# Substitutions in a minibinder against a Bacteroidota response regulator

The target was a response regulator receiver domain-containing protein from Bacteroidota.

Target sequence: MKLPLSTIPIGVLLAEDDQDDRFFFKKAIDALTFQIQFKAVEDGQELMEYLLGNSAMLPNVLFLDYNMPRKNGFECLLAIKLNPKLQALPVIIYSTYVHEEIAELLYENGAHLYIRKTEFAELKNLLNTILTQIAENKFVRPPREKFIFSFLKA

Starting binder sequence: MTEEERLIQLQKELDDMFWFNLIQAHRSKKAGDKEAEAAFASAHAGVVRAKELTNKRLDEVRAENQ

Predicted starting complex, target first:
Amino acid sequence: MKLPLSTIPIGVLLAEDDQDDRFFFKKAIDALTFQIQFKAVEDGQELMEYLLGNSAMLPNVLFLDYNMPRKNGFECLLAIKLNPKLQALPVIIYSTYVHEEIAELLYENGAHLYIRKTEFAELKNLLNTILTQIAENKFVRPPREKFIFSFLKA
Amino acid sequence: MTEEERLIQLQKELDDMFWFNLIQAHRSKKAGDKEAEAAFASAHAGVVRAKELTNKRLDEVRAENQ
Repeated sequence: MKLPLSTIPIGVLLAEDDQDDRFFFKKAIDALTFQIQFKAVEDGQELMEYLLGNSAMLPNVLFLDYNMPRKNGFECLLAIKLNPKLQALPVIIYSTYVHEEIAELLYENGAHLYIRKTEFAELKNLLNTILTQIAENKFVRPPREKFIFSFLKA
Repeated sequence: MTEEERLIQLQKELDDMFWFNLIQAHRSKKAGDKEAEAAFASAHAGVVRAKELTNKRLDEVRAENQ
């Protein structure tokens, strides 16, 4: 094959209300060697407006903070997964804390992964792993026991 | 407190209620308590509507201040 995957940028969308968290996420994205089309939105309403306005050209993955103003991440997850035009979008929940009861609700409602926010080096490694899987067309929803991502690999 | 600040505070309180009722409905469902599940689901729906109205008013206040 003479048309490498690197000529097709990977679409990454971040929904995050915290300016510092958006900045560090963008810096981690910029440190990667993939061709990435990156977009950040600041709340759930802006997220839904963006997705509905771009439903024919969805990003490859959404990183979603569930603690956002106006429409929190769970509300956004439900809206996405109940909409036939949006439901194929993989949604990764990216949150300061991991709560088991919230994890149950998120998984039951179609979230792809649930990830605790972490330090810059670990975020880079996480993104590299996920974007590699996307580029190789191997990014599939894990079983429930692997839904909460662990940075500590044995 | 400004009207905007009061609305932002209300958003925070409604978001706490959102999670409380959602989690309680989920717990009630797992326990097989259909009456409790229905009560918490109804309360959750009410909170969702209140959040929508609060968000709409906050947008109006912000537009008025431009």

Every structure and outcome here came from computation, not from an assay.

## Candidate 1: His26 to Tyr, Gly46 to Ala

The binder's His26, in helix 1, became Tyr, and Gly46, in helix 2, became Ala. The starting design had no reliable placement on the target, so their original contacts were unknown. Predicted affinity for this variant went up, and it became the current lead.

Tyr26 rested against the target's Leu105, while Ala46 made no consistent contact. A larger ring may have covered the leucine better, or alanine may have steadied the helix, but the pair did not separate these effects.

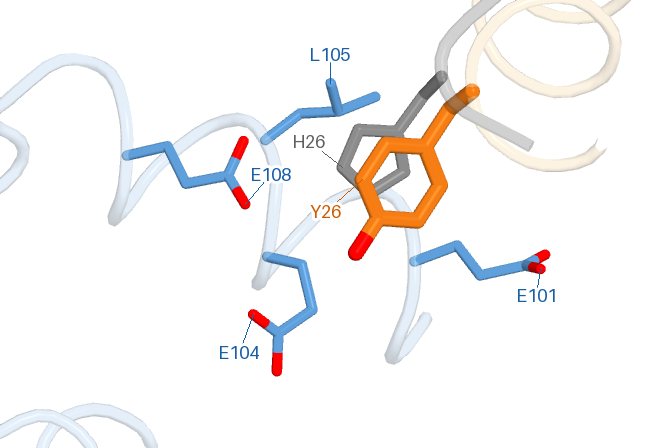
His26 to Tyr, with the old side chain in gray, the new one in orange, and target residues Glu101, Glu104, Leu105 and Glu108 in blue. Throughout, dashed lines are the polar contacts of just the one model drawn; the text follows the consensus of the predictions, so the two can differ.

## Candidate 2: Arg27 to Lys, Lys51 to Gln

Both replaced residues had formed salt bridges with the target, Arg27 (helix 1) to Glu101 and Lys51 (helix 2) to Glu75. As a result of these substitutions, much of the predicted affinity was lost, and the current lead stayed.

The variant could not be placed with confidence. Lysine keeps arginine's charge with less reach, and glutamine is neutral, so either bridge could have suffered.

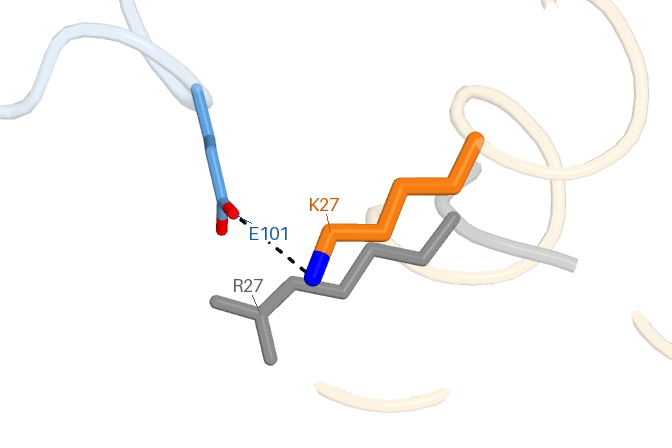
Arg27 to Lys beside the target's Glu101.

## Candidate 3: Arg27 to Leu

Here only the binder's Arg27 changed, a residue that had both lain against the target's Glu101 and paired with its charge. The way I saw it, Arg27 to Leu was a large loss for predicted binding, and it was dropped.

No dependable pose emerged. Leucine cannot form a salt bridge, which suggested that this acidic spot needed a positive partner.

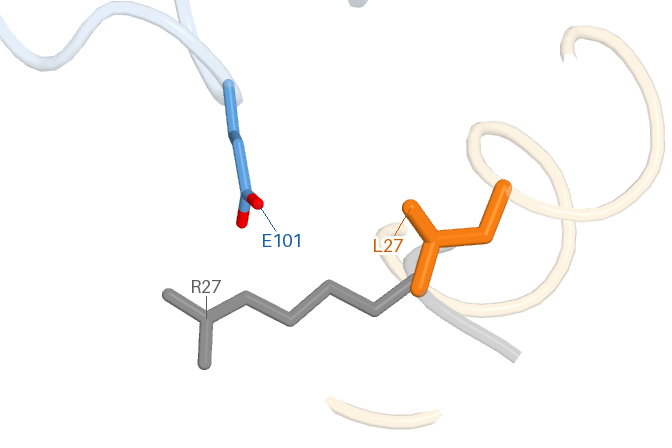
Arg27 to Leu beside the target's Glu101.

## Candidate 4: Phe18 to Gln, Ile23 to Ala

In binder helix 1, Phe18 had packed against the target's Asn72, Phe74 and Glu75, while Ile23 had grazed its His99, Glu101 and Ile102. Predicted affinity for the double variant fell sharply, so neither substitution was kept.

The binding mode became uncertain. Both changes removed hydrophobic surface, a plausible cause, though the blame could not be divided.

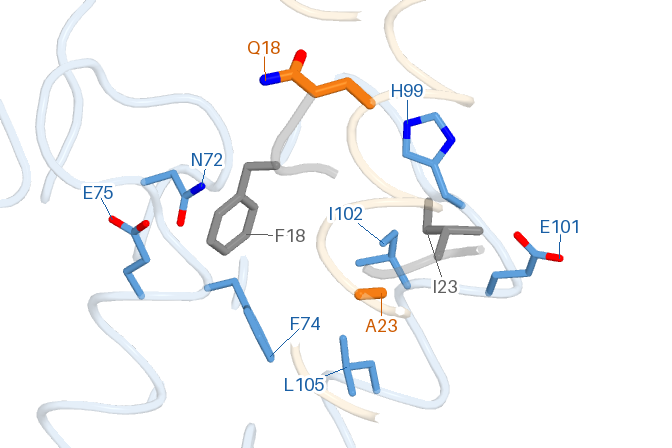
Phe18 to Gln and Ile23 to Ala, with target residues including Asn72, Phe74, Glu75, His99 and Ile102.

## Candidate 5: Ile23 to Leu

The binder's Ile23, in light contact with the target's His99, Glu101 and Ile102, was exchanged for its isomer. With Ile23 to Leu, a great deal of computed affinity was lost, and isoleucine stayed.

The variant had no convincing placement. Branching close to the backbone may have mattered for fit, but such faint contacts did not explain so large an effect.

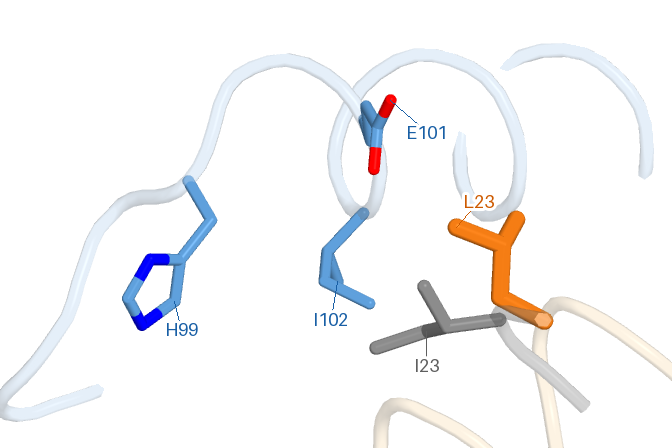
Ile23 to Leu near the target's His99, Glu101 and Ile102.

## Candidate 6: His44 to Leu

His44, in binder helix 2, had made no lasting contact with the target. As I read it, His44 to Leu was a gain for predicted binding, and it joined the current lead.

Leu44 made no lasting contact either, so the interface offered no explanation. Leucine favors helices and may have improved the binder's own packing.

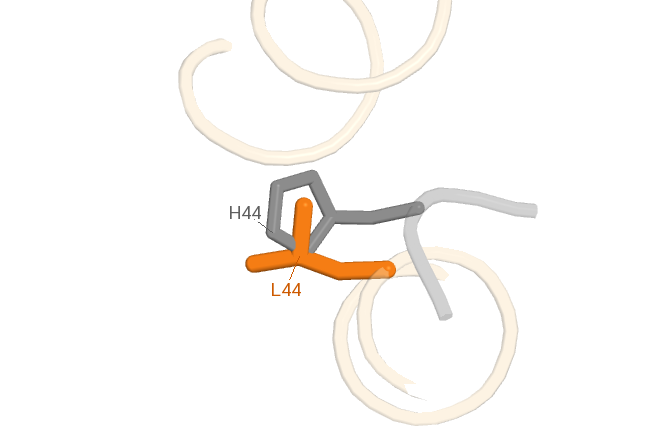
His44 to Leu, with no target residue close enough to draw.

## Candidate 7: Asp15 to Glu, Ser42 to Ala

The binder's Asp15 (helix 1) had hydrogen-bonded to the target's Asn72 and sat near the like charge of its Glu75. Ser42 (helix 2) had no regular target partner. Predicted affinity for this variant rose, and both substitutions were carried forward.

Glu15 kept the hydrogen bond and also packed against Asn72, while Ala42 still had no regular partner. Either glutamate's extra reach or alanine's helix preference could have helped.

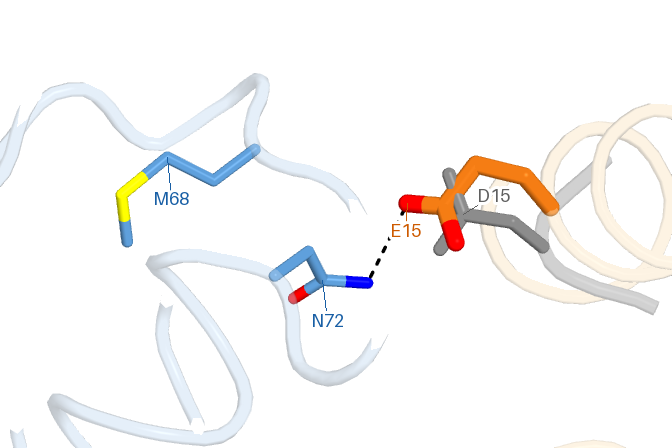
Asp15 to Glu with the target's Met68 and Asn72.

## Candidate 8: Phe18 to Tyr, Leu22 to Arg

The binder's Phe18 had covered the target's Asn72, Phe74 and Glu75, and Leu22, a helical turn away, had touched its Phe74 and Leu105. As a result of the pair, modelled affinity dropped steeply, leaving the current lead unchanged.

No trustworthy pose remained. Adding a hydroxyl and a charge around a hydrophobic patch probably made it costlier to bury, though neither was tested alone.

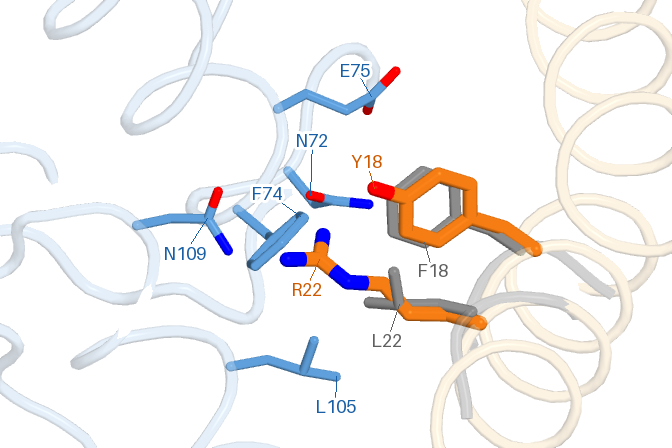
Phe18 to Tyr and Leu22 to Arg laid onto the earlier design's pose, with target residues Asn72, Phe74, Glu75, Leu105 and Asn109.

## Candidate 9: Phe18 to Trp

The binder's ring against target residues Asn72, Phe74 and Glu75 was enlarged. To my eye, Phe18 to Trp was a heavy loss for predicted binding, and it was not kept.

Trp18 touched the same residues. Elsewhere, the binder's Trp19 lost contact with the target's Asn72, and the binder's Lys30 gained a salt bridge to the target's Glu108. The bulkier ring may have shifted the helix at a cost the new bridge could not repay.

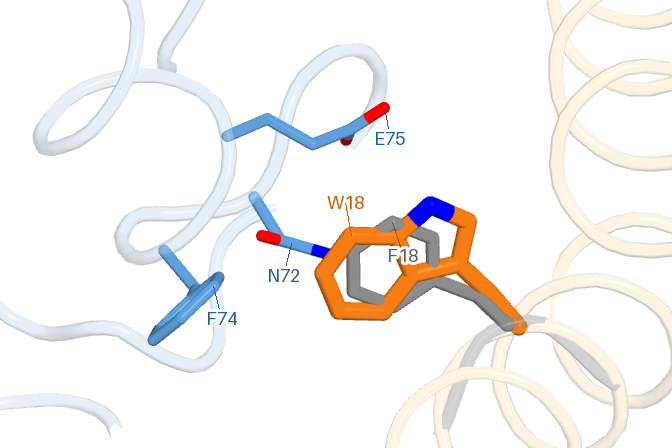
Phe18 to Trp against the target's Asn72, Phe74 and Glu75.

## Candidate 10: Glu15 to Arg, Asp59 to Trp

The binder's Glu15 had hydrogen-bonded to and leaned on the target's Asn72, and Asp59 (helix 2) had formed a salt bridge with the target's Arg70. Predicted affinity for this variant went far down, so both acids stayed.

The complex could not be modelled reliably. Tryptophan could not preserve the bridge, and arginine may have disturbed the hydrogen bond. Either might have been enough.

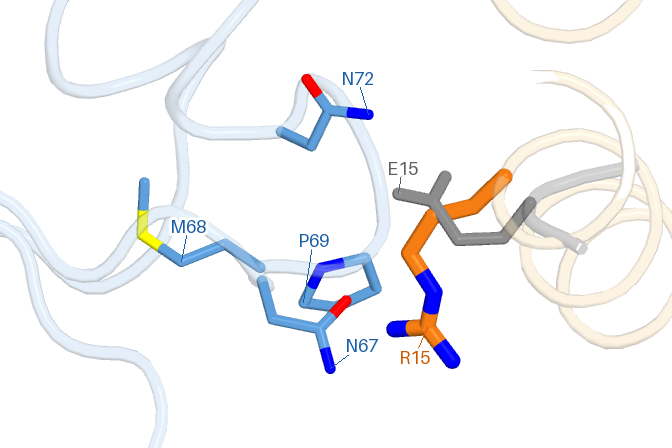
Glu15 to Arg with the target's Asn67, Met68, Pro69 and Asn72.

## Candidate 11: Lys51 to Trp

The binder's Lys51 had paired with the charge of the target's Glu75. Through Lys51 to Trp, a large share of expected affinity was lost, and the current lead held.

The variant lacked a credible pose. Losing the salt bridge was a likely cause, consistent with candidate 2, although tryptophan's bulk could also have interfered.

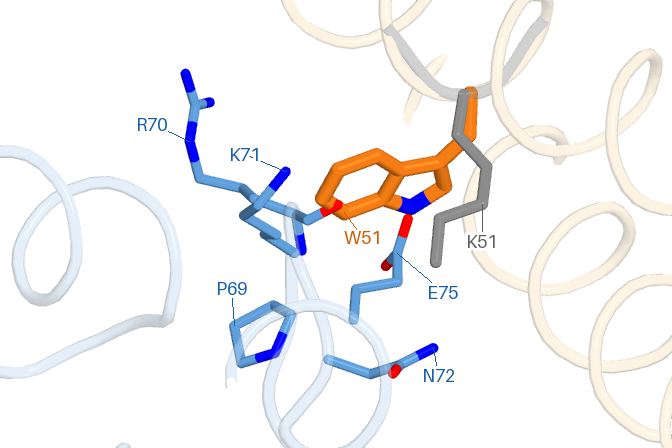
Lys51 to Trp laid onto the earlier design's pose, with target residues Pro69, Arg70, Lys71, Asn72 and Glu75.

## Candidate 12: Phe18 to Glu

An acid replaced the binder's ring over target residues Asn72, Phe74 and Glu75. The way I saw it, Phe18 to Glu was a major loss for modelled binding, and it was discarded.

Its placement was unresolved. Glutamate presumably gave up the aromatic packing while bringing a negative charge close to Glu75.

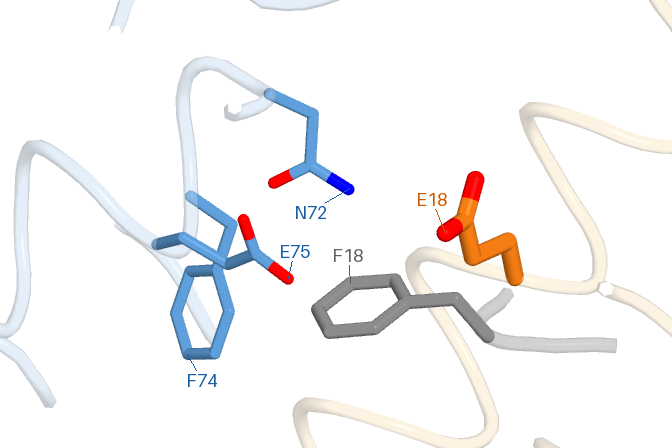
Phe18 to Glu with the target's Asn72, Phe74 and Glu75.

## Candidate 13: Phe18 to Asn

The same binder ring, on the same target patch, became a small neutral amide. Predicted affinity for the Phe18 to Asn variant plunged, and phenylalanine remained.

Again there was no clear pose. Since asparagine is uncharged, lost packing looked a better common explanation than repulsion alone.

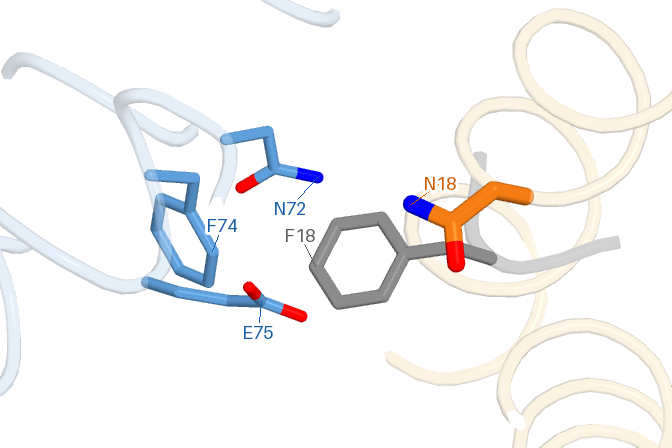
Phe18 to Asn with the target's Asn72, Phe74 and Glu75.

## Candidate 14: Trp19 to Asn

Trp19, in binder helix 1, had spread across the target's Tyr66, Asn72, Phe74 and Ile102. As a result of Trp19 to Asn, predicted affinity was gained, and the variant became the current lead.

Asn19 still touched Tyr66 and Ile102 and added a hydrogen bond to Tyr66. The binder's Ile23 settled against the target's His99, while the binder's Glu15 stopped packing against Asn72. A smaller side chain with a polar partner may have let the helix seat better, despite covering less of the target.

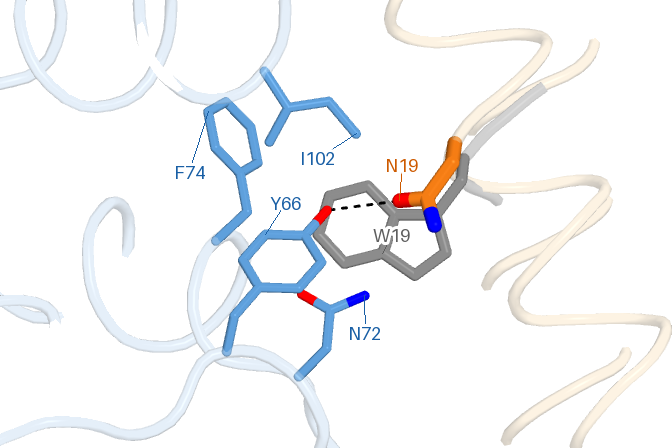
Trp19 to Asn among the target's Tyr66, Asn72, Phe74 and Ile102.

## Candidate 15: Phe18 to Leu, Ile23 to Gln

The binder's Phe18 had lain on the target's Asn72, Phe74 and Glu75, and Ile23 on its His99, Glu101 and Ile102. In my reading, the pair was a severe loss for computed binding, and neither was retained.

Leu18 reached only Glu75, and Gln23 lost Glu101, although the binder's Glu15 regained its packing against Asn72. Thinner packing at either substituted position could have accounted for the drop.

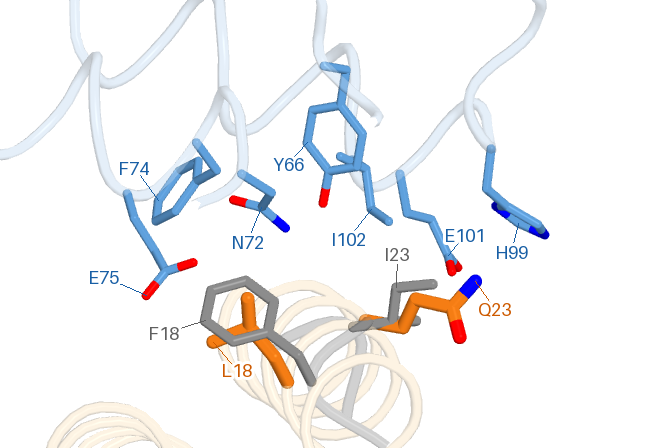
Phe18 to Leu and Ile23 to Gln, with target residues Tyr66, Asn72, Phe74, Glu75, His99, Glu101 and Ile102.

## Candidate 16: Phe18 to Trp

The binder's Phe18, still against the target's Asn72, Phe74 and Glu75, became tryptophan again, now with Asn19 as its neighbor. Predicted affinity for this variant went down, and the current lead stood.

Trp18 kept the same partners, so contacts alone did not explain the decline. It was milder than in candidate 9, perhaps because the smaller neighbor left more room for an oversized ring.

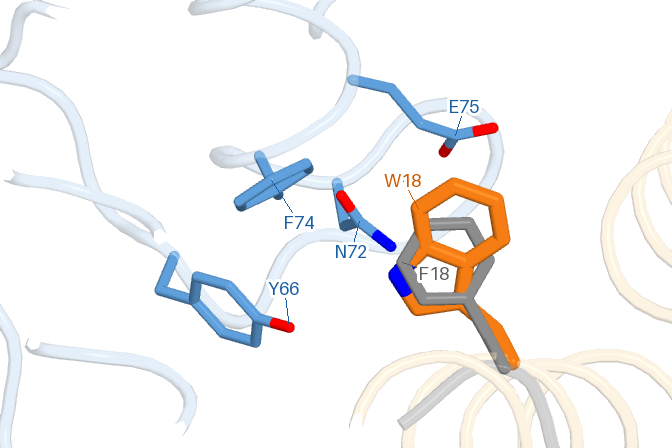
Phe18 to Trp with the target's Tyr66, Asn72, Phe74 and Glu75.

## Candidate 17: Tyr26 to His

The binder's Tyr26, by now lying across the target's Glu101, Glu104 and Leu105, reverted to histidine. With Tyr26 to His, predicted affinity was neither appreciably gained nor lost, and the current lead kept tyrosine.

His26 touched only Leu105, so the glutamate contacts apparently added little. This hinted that Gly46 to Ala had mattered in candidate 1, though the binder had changed since then.

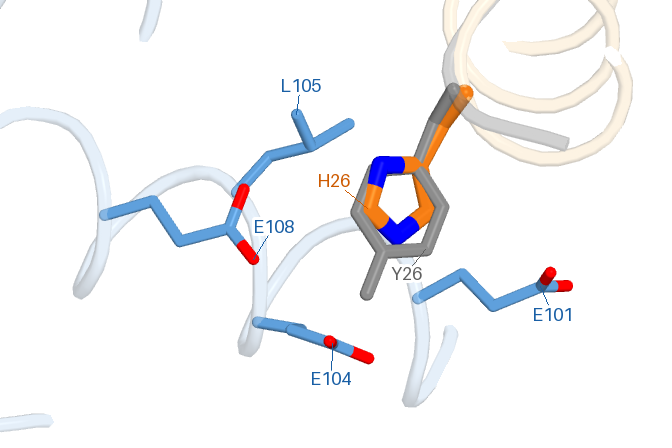
Tyr26 to His with the target's Glu101, Glu104, Leu105 and Glu108.

## The final design and what the predictions favored

The best design was candidate 14, which combined His26 to Tyr, Gly46 to Ala, His44 to Leu, Asp15 to Glu, Ser42 to Ala and Trp19 to Asn. Its predicted binding was far better than the start's, and its interface was modelled with confidence.

Final binder sequence: MTEEERLIQLQKELEDMFNFNLIQAYRSKKAGDKEAEAAFAAALAAVVRAKELTNKRLDEVRAENQ

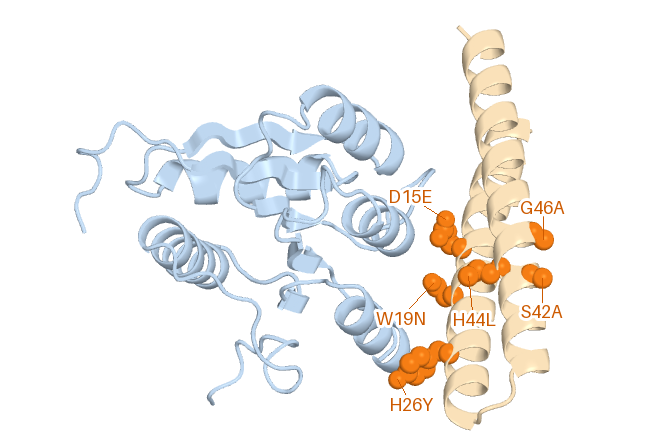
The whole final complex, with the target in pale blue, the binder in pale orange, and side chains that differ from the start as orange spheres.

The predictions favored a closely fitted hydrophobic center on binder helix 1. Phe18 covered the target's Asn72, Phe74 and Glu75, Leu22 met its Phe74 and Leu105, and Ile23 met its His99, Glu101 and Ile102. Beside that center, a small amide at binder position 19 suited the target's Tyr66, and the binder's Glu15 hydrogen-bonded to the target's Asn72. Either tyrosine or histidine served at binder position 26.

Around the edge, the predictions favored complementary charges. The binder's Arg27 and Lys51 paired with the target's Glu101 and Glu75. The target's Arg70 took a salt bridge from the binder's Asp59, which was never changed alone, and a backbone hydrogen bond from its untested Asn55. Away from the interface, helix-friendly residues at binder positions 42, 44 and 46 accompanied predicted gains, with only Leu44 tested by itself.

The changes to avoid in the binder, by these predictions, were a polar or larger side chain at position 18, uncharged replacements for Arg27 or Lys51, and even a swap as mild as Ile23 to Leu.